# A minibinder against a predicted thioesterase from Gammaproteobacteria

Target thioesterase: MSHVNECPIRVYIEDTDAGGIVFYANYLRFMERGRTEWLRDLNLQQGELLAQGVQLVVSRLECRYLRPAMLDDPLVVETSVTACQRTRITFTQRVLKDGECLCEGQVHVACISADTQRPMRLPDHFQAAVAPSA

Starting 75-residue minibinder: REFEATLIVDARNGIPDSRLLDLLTRRDVVIAGERAPRARRPVSLVIDGGRLRDERDLLALAADPDAPFRVRVRQ

Here is the predicted structure of the unmutated complex.
Amino acid sequence: MSHVNECPIRVYIEDTDAGGIVFYANYLRFMERGRTEWLRDLNLQQGELLAQGVQLVVSRLECRYLRPAMLDDPLVVETSVTACQRTRITFTQRVLKDGECLCEGQVHVACISADTQRPMRLPDHFQAAVAPSA
Amino acid sequence: REFEATLIVDARNGIPDSRLLDLLTRRDVVIAGERAPRARRPVSLVIDGGRLRDERDLLALAADPDAPFRVRVRQ
Repeated sequence: MSHVNECPIRVYIEDTDAGGIVFYANYLRFMERGRTEWLRDLNLQQGELLAQGVQLVVSRLECRYLRPAMLDDPLVVETSVTACQRTRITFTQRVLKDGECLCEGQVHVACISADTQRPMRLPDHFQAAVAPSA
Repeated sequence: REFEATLIVDARNGIPDSRLLDLLTRRDVVIAGERAPRARRPVSLVIDGGRLRDERDLLALAADPDAPFRVRVRQ
């Protein structure tokens, strides 16, 4: 059973376009917060990783927009990890309003050395914490 | 009828979330109306070396009445 984080988001006017609809790129912002909070639940803070020379980056993202979110909507970003490899994590995410899925995401996150900008392994304790349980 | 669109971002060398969001929010084109039409095909964006390789895809989406999601340009 993989760990699931539920990150509450309130849609503010800065997240929307003139029609009061959330701008497509801001769903990625909501999802990034969800991934940050998912890692924090496991005591894996991105600031600490960066201080150790480990940088998490997006290598690929697929985002399916199903229904619009509107100004003042209370949302939940649901985040889980569905695959963890030596240098890559696959996050599966949903943006929900009252249990209804508005947006689905699959985000491949790679690990690079902040110093060299080259691929690197996740630290062993990080990989052990992130990997889905069998 | 459900609104549906798919965005695929391929960041060949990886891109930090903050940089990705900066690229997408600075390169948006506003499409008139409240919603984009239902997508006919995925929209794929390629990021290489931390840069969007071809901004014309976003501009073409703004001009396309069948675009899969709202796109805008910030000034």

The target site has a strand edge from Val57 to Tyr65 and a neighbouring surface bearing Phe23, Tyr24, Leu28 and Arg29. The binder pairs its strand with that edge and lays its first helix against Leu28 and Arg29.

Every structure and binding effect here is computed, and none is measured. Each trial alters the best design so far, called the parent sequence. Swapped residues are always the binder's, and the partners they touch are the target's.

## The paired strand and its flanking loops

Trial 1. Ile8 rests on target Glu62, Arg72 forms a salt bridge with target Asp17, and Glu34 and Leu52 have no steady partner. What do Ile8Thr, Glu34His, Leu52Ala and Arg72Glu do?

Prediction: The modelled interaction gets weaker. Thr8 only grazes the target and Glu72 loses the bridge, although binder Asp10 gains one with Arg60. Reduced packing and the charge reversal may both contribute.

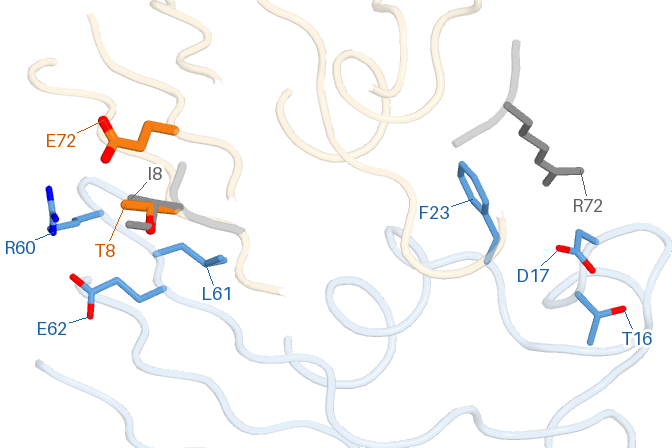
Ile8Thr and Arg72Glu with target Asp17 and Glu62, showing old side chains in gray, new ones in orange and target residues in blue. Only one of the repeated predictions is pictured each time, with dashes for its possible hydrogen bonds; the text counts only contacts that most of the models share.

Trial 2. Glu2 has no steady partner, Phe3 brushes target residues 65 to 67, Asp10 brushes Ser59 and Arg60, and Arg72 pairs with target Asp17. How do Glu2Pro, Phe3Gly, Asp10Leu and Arg72Val fare?

Prediction: This variant is predicted to bind worse. It cannot be placed reliably on the target, so contacts offer no explanation.

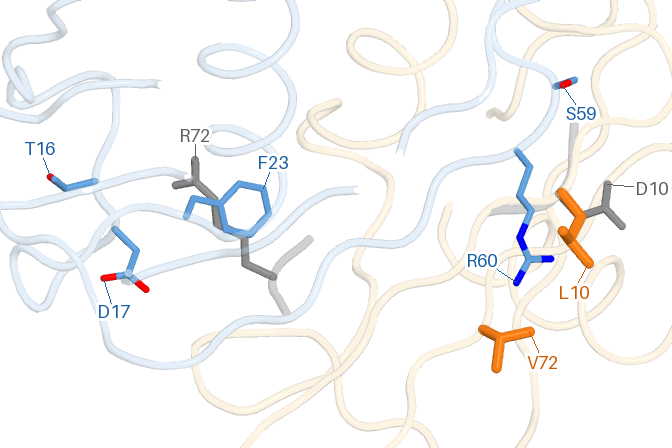
Asp10Leu and Arg72Val with target Asp17, Ser59 and Arg60.

Trial 3. Val9 packs against target Leu61 and bonds to its backbone, while Leu21 lies on Leu28 and Arg29. Phe3 and Arg72 sit as before. What follows from Phe3Thr, Val9Trp, Leu21Tyr and Arg72Lys?

Prediction: Predicted affinity is far lower, and the complex is uncertain. Large rings at positions 9 and 21 may crowd places that suit aliphatic side chains.

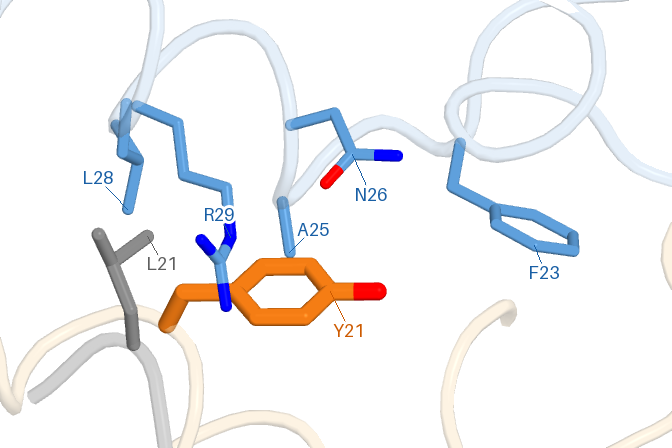
Leu21Tyr with target Ala25, Leu28 and Arg29.

## The helices and the surface around target Tyr24

Trial 4. Asp10 lightly touches target Ser59 and Arg60, and Thr25 grazes Phe23, Ala25 and Arg29. In the second helix, Gly33 and Pro37 make no lasting contact. What about Asp10Glu, Thr25Glu, Gly33Val and Pro37Leu?

Prediction: The modelled interaction gets much stronger, and all four swaps enter the parent sequence. Glu10 forms a salt bridge with Arg60, as does Glu25 with Arg29. Val33 and Leu37 cover Tyr24, with Leu37 also reaching Tyr65. Binder Leu20, Val30 and Glu34 gain contacts with target Val58, Phe23 and Tyr24, respectively.

Glutamate's reach probably suits the arginines, while replacing glycine and proline may steady the helix and bury aromatic surface. No swap can take the credit alone.

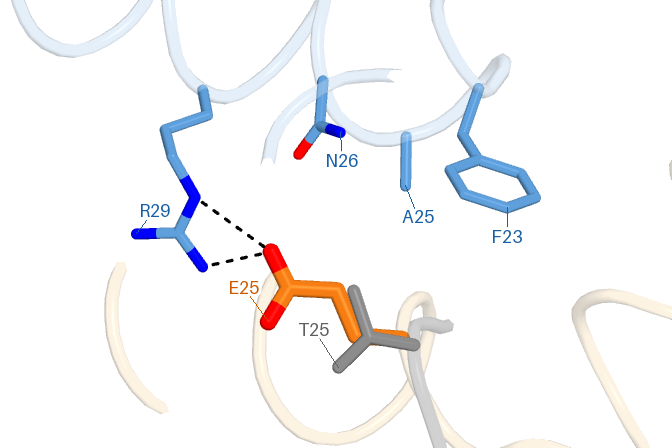
Thr25Glu with target Phe23, Ala25 and Arg29.

Trial 5. Ala5 bonds to the backbone of target Tyr65, Leu7 and Leu24 press on Tyr24, and Leu20 meets Val58. Where do Ala5Phe, Leu7Arg, Leu20Met and Leu24Ala lead?

Prediction: The design is predicted to bind far worse, with no dependable placement. Adding charge and removing bulk plausibly spoils the nonpolar cover over Tyr24.

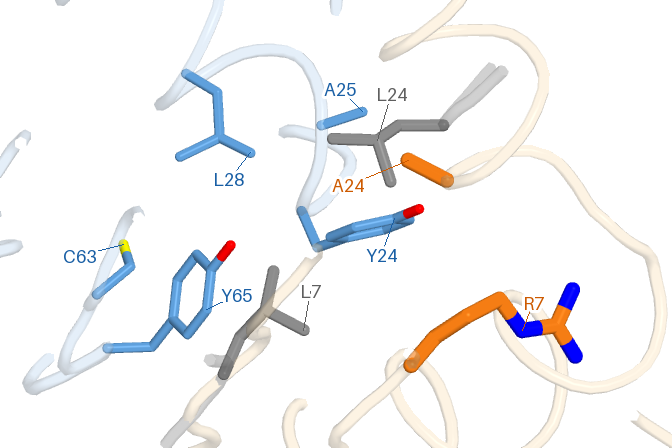
Leu7Arg and Leu24Ala, overlaid on the earlier pose, with target Tyr24, Leu28 and Cys63.

Trial 6. Glu34 touches target Tyr24 and hydrogen-bonds to its backbone, and Leu37 spans Tyr24 and Tyr65. What happens with Glu34Asp and Leu37Phe?

Prediction: Predicted affinity is about the same, so the parent sequence stays. The shorter Asp34 loses contact and Phe37 keeps only Tyr65. New packing, of binder Ala5 on Tyr65 and of Leu21 and Leu24 on target Ala25, may compensate.

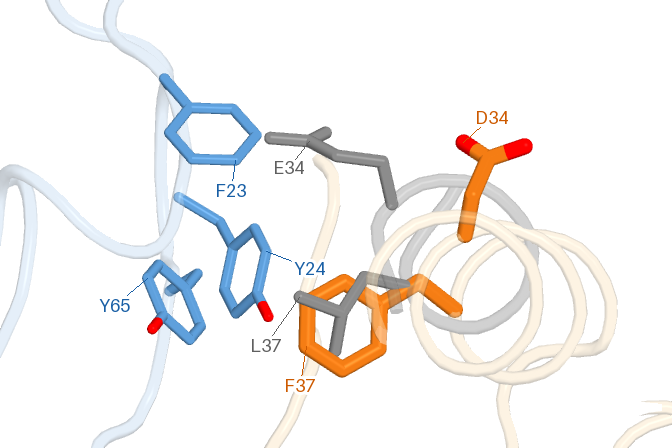
Leu37Phe and Glu34Asp with target Phe23, Tyr24 and Tyr65.

Trial 7. Glu2 grazes target Arg67, Ala5 bonds to Tyr65, and Glu34 and Leu37 hold Tyr24. How does the design respond to Glu2Val, Ala5Lys, Glu34Asn and Leu37Ile?

Prediction: The modelled interaction gets much weaker. Val2 gains Leu66 and Arg67, and Lys5 keeps the backbone bond, but Asn34 and Ile37 both disengage. Isoleucine branches near the backbone and may miss the tyrosine surface that leucine and phenylalanine reach.

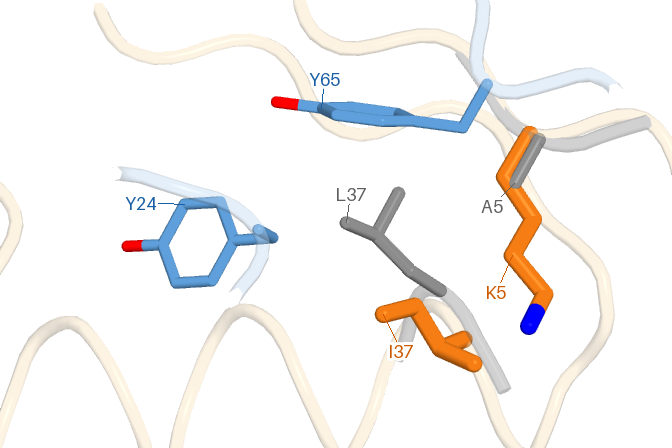
Ala5Lys and Leu37Ile with target Tyr24 and Tyr65.

## Along the target's strand edge

Trial 8. Val9 bonds to the backbone of target Leu61, and Leu21 sits against Leu28 and Arg29. What comes of Val9Arg and Leu21Asn?

Prediction: Predicted affinity is much lower, and no trustworthy complex emerges. As with the aromatics of trial 3, the replacements may fit poorly, here with the added cost of burying polar groups.

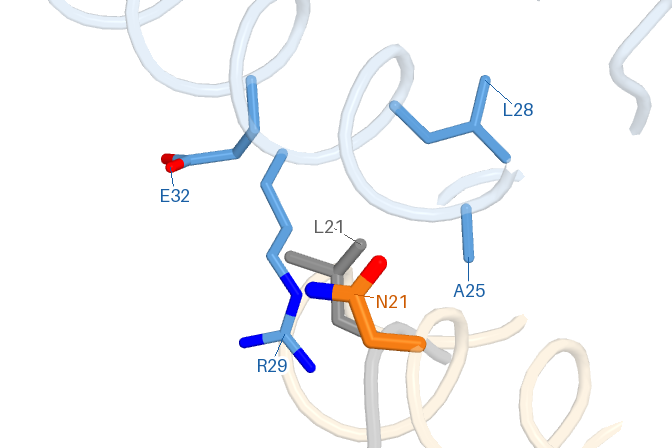
Leu21Asn with target Leu28, Arg29 and Glu32.

Trial 9. Phe3 skims target residues 65 to 67, while Leu7 touches Tyr24 and bonds to the Cys63 backbone. What do Phe3Trp and Leu7Gly bring?

Prediction: The pair is predicted to bind far worse. Trp3 gains packing with Tyr65, Arg67 and Pro68, plus a backbone bond to Leu66. Gly7 keeps its bond but loses Tyr24. Gains at the rim apparently cannot offset lost central packing and a more flexible strand.

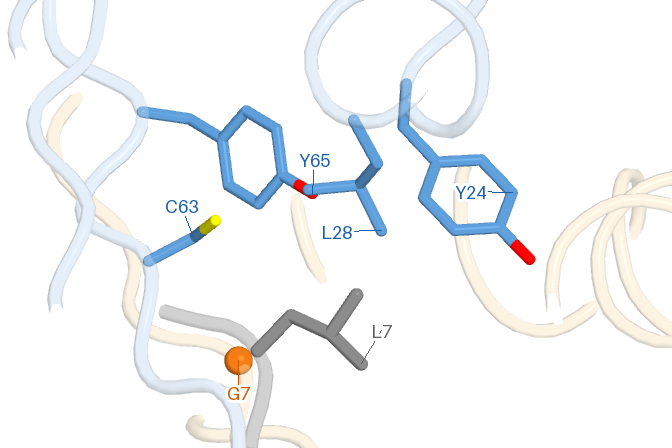
Leu7Gly with target Tyr24, Cys63 and Tyr65.

Trial 10. Ile8 contacts target Glu62, Ala11 bonds to the Ser59 backbone, Pro16 rests on Val57, and Val33 on Tyr24. What should we expect from Ile8Glu, Ala11Ser, Pro16Val and Val33Asp?

Prediction: The modelled interaction gets far weaker, and its geometry is unresolved. One acid facing Glu62 and another against an aromatic ring are plausible causes.

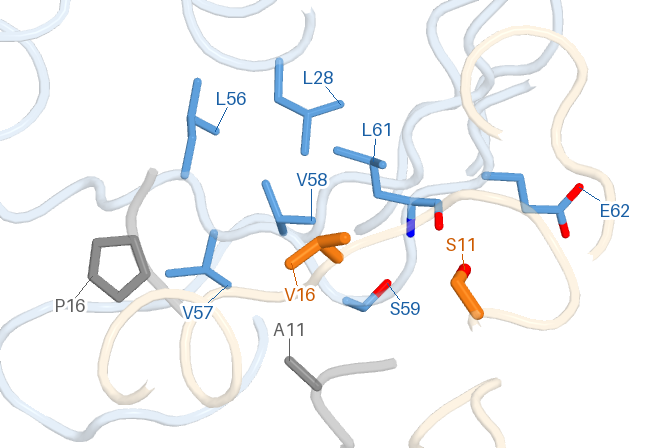
Pro16Val and Ala11Ser, overlaid on the earlier pose, with target Val57, Val58 and Ser59.

Trial 11. Ile8 lies on target Glu62, and loop residue Gly14 grazes Val57 to Ser59. How do Ile8Tyr and Gly14Ile compare?

Prediction: Predicted affinity is far lower. Tyr8 retains Glu62 and Ile14 reaches Val57 and Ile112, but binder Ile15 loses its backbone bond to Val58, and Glu10 its packing on Arg60. The loop may need glycine's freedom to align its backbone.

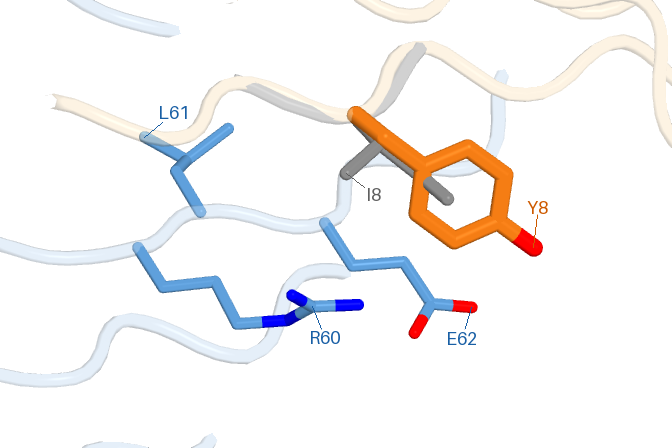
Ile8Tyr with target Arg60, Leu61 and Glu62.

## Around target Arg60 and Arg29

Trial 12. Phe3 brushes the rim near target Tyr65, Glu10 pairs with Arg60, Val30 covers Phe23 and Tyr24, and Glu34 bonds to Tyr24. What is the effect of Phe3Gly, Glu10Leu, Val30Ala and Glu34Gln?

Prediction: This combination is predicted to bind much worse. Gly3 and Leu10 have no steady partners, and Ala30 scarcely reaches Tyr24. Gln34 hydrogen-bonds to target Asp17, Val22 and Tyr24, but the lost salt bridge and aromatic cover probably matter more.

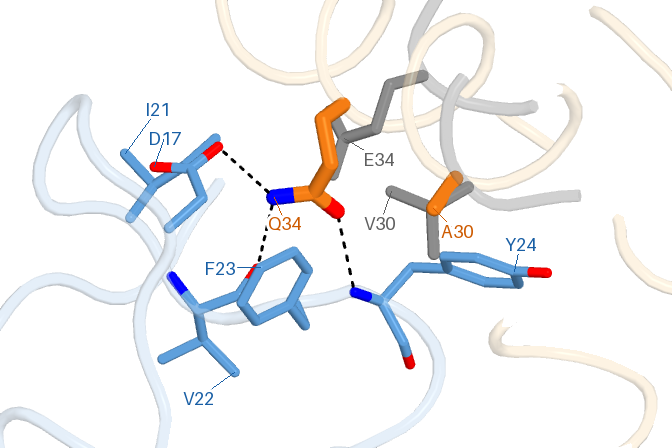
Glu34Gln and Val30Ala, with the old binder overlaid on the new pose, beside target Asp17, Val22, Phe23 and Tyr24.

Trial 13. Ala11 bonds to the backbone of target Ser59, and Glu25 pairs with Arg29. What changes with Ala11Glu and Glu25Leu?

Prediction: The modelled interaction gets weaker. Glu11 preserves the backbone bond, while Leu25 trades the salt bridge for packing on target Ala25. That suggests charge pairing is worth more here, though Glu11 may also carry a cost.

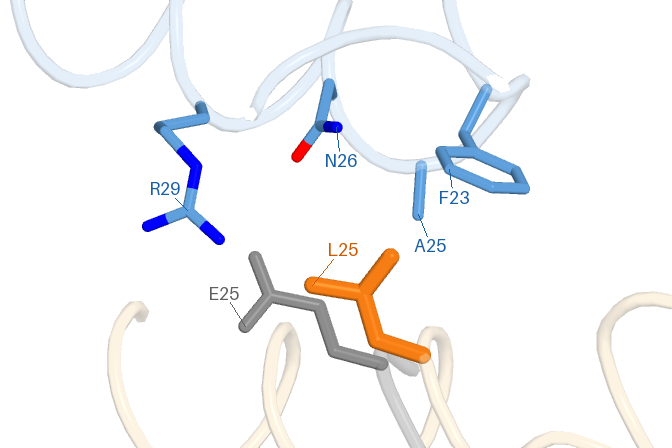
Glu25Leu with target Ala25 and Arg29.

## The rim near target Tyr65

Trial 14. Phe3 only skims target Tyr65, Leu66 and Arg67, and Val73 has no lasting contact. Where do Phe3Ser and Val73Glu take the design?

Prediction: Predicted affinity is higher, and both swaps join the parent sequence. Neither new residue steadily touches the target, although binder Thr6 now meets Arg64 and Glu34 meets Phe23. Direct contacts do not explain the gain; polar residues may simply suit these loops.

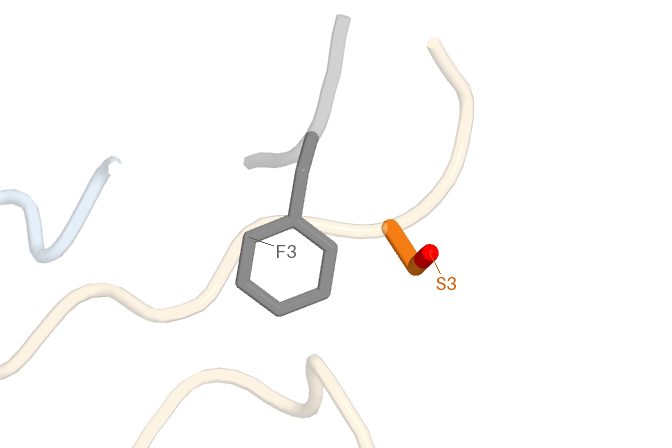
Phe3Ser, with the old binder overlaid on the new pose and no target residue near enough to draw.

Trial 15. Glu4 pairs with target Arg64, Ala5 bonds to Tyr65, Leu21 covers Leu28 and Arg29, and Arg40 grazes Tyr65 and Leu66. What results from Glu4Tyr, Ala5Ile, Leu21Gly and Arg40Asp?

Prediction: The variant is predicted to bind far worse. Tyr4 and Ile5 bond to the Tyr65 backbone and add packing, but the Arg64 bridge disappears, Gly21 hardly reaches Arg29, and Asp40 has no partner. Losing the bridge and the helix's leucine likely outweighs the additions.

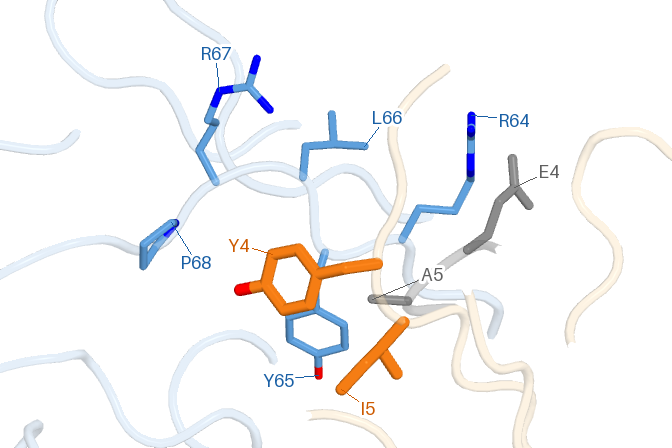
Ala5Ile and Glu4Tyr with target Arg64, Tyr65 and Leu66.

Trial 16. Ala5 bonds to the backbone of target Tyr65, and Glu10 pairs with Arg60. How do Ala5Pro and Glu10Tyr turn out?

Prediction: The modelled interaction gets much weaker, with no reliable arrangement. Proline lacks an amide hydrogen and tyrosine lacks a negative charge, so strand pairing and the salt bridge may both suffer.

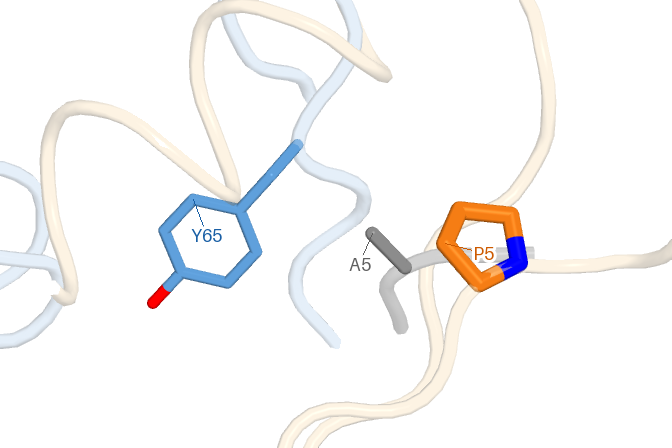
Ala5Pro, overlaid on the earlier pose, with target Tyr65.

## The whole interface

The best design comes from trial 14 and is predicted to bind far better than the start. It carries Phe3Ser, Asp10Glu, Thr25Glu, Gly33Val, Pro37Leu and Val73Glu.

Final sequence: RESEATLIVEARNGIPDSRLLDLLERRDVVIAVERALRARRPVSLVIDGGRLRDERDLLALAADPDAPFRVRERQ

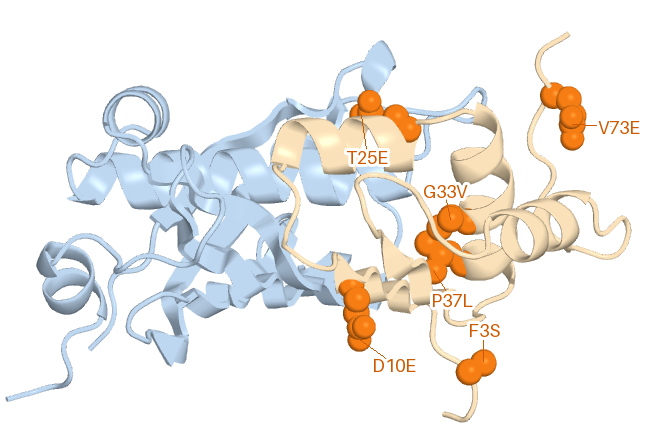
The final complex, with the target pale blue, the binder pale orange and side chains that differ from the start as orange spheres.

What does this target want? The predictions favor backbone pairing from binder positions 5, 7, 9, 11 and 15 to target Tyr65, Cys63, Leu61, Ser59 and Val58. They favor aliphatic side chains beside that seam: binder Leu7, Leu24, Val33 and Leu37 around target Tyr24, Val30 on Phe23, Val9 on Leu61, and Leu21 on Leu28 and Arg29. Glutamates at binder positions 4, 10 and 25 complement target Arg64, Arg60 and Arg29.

Because the swaps come in groups, lessons about single positions remain inferences. Still, the predictions disfavor putting charge or very small residues into the nonpolar patch, removing those glutamates, placing proline at position 5, or adding bulk at Gly14. Extra packing at the rim does not rescue the designs that give up these central contacts.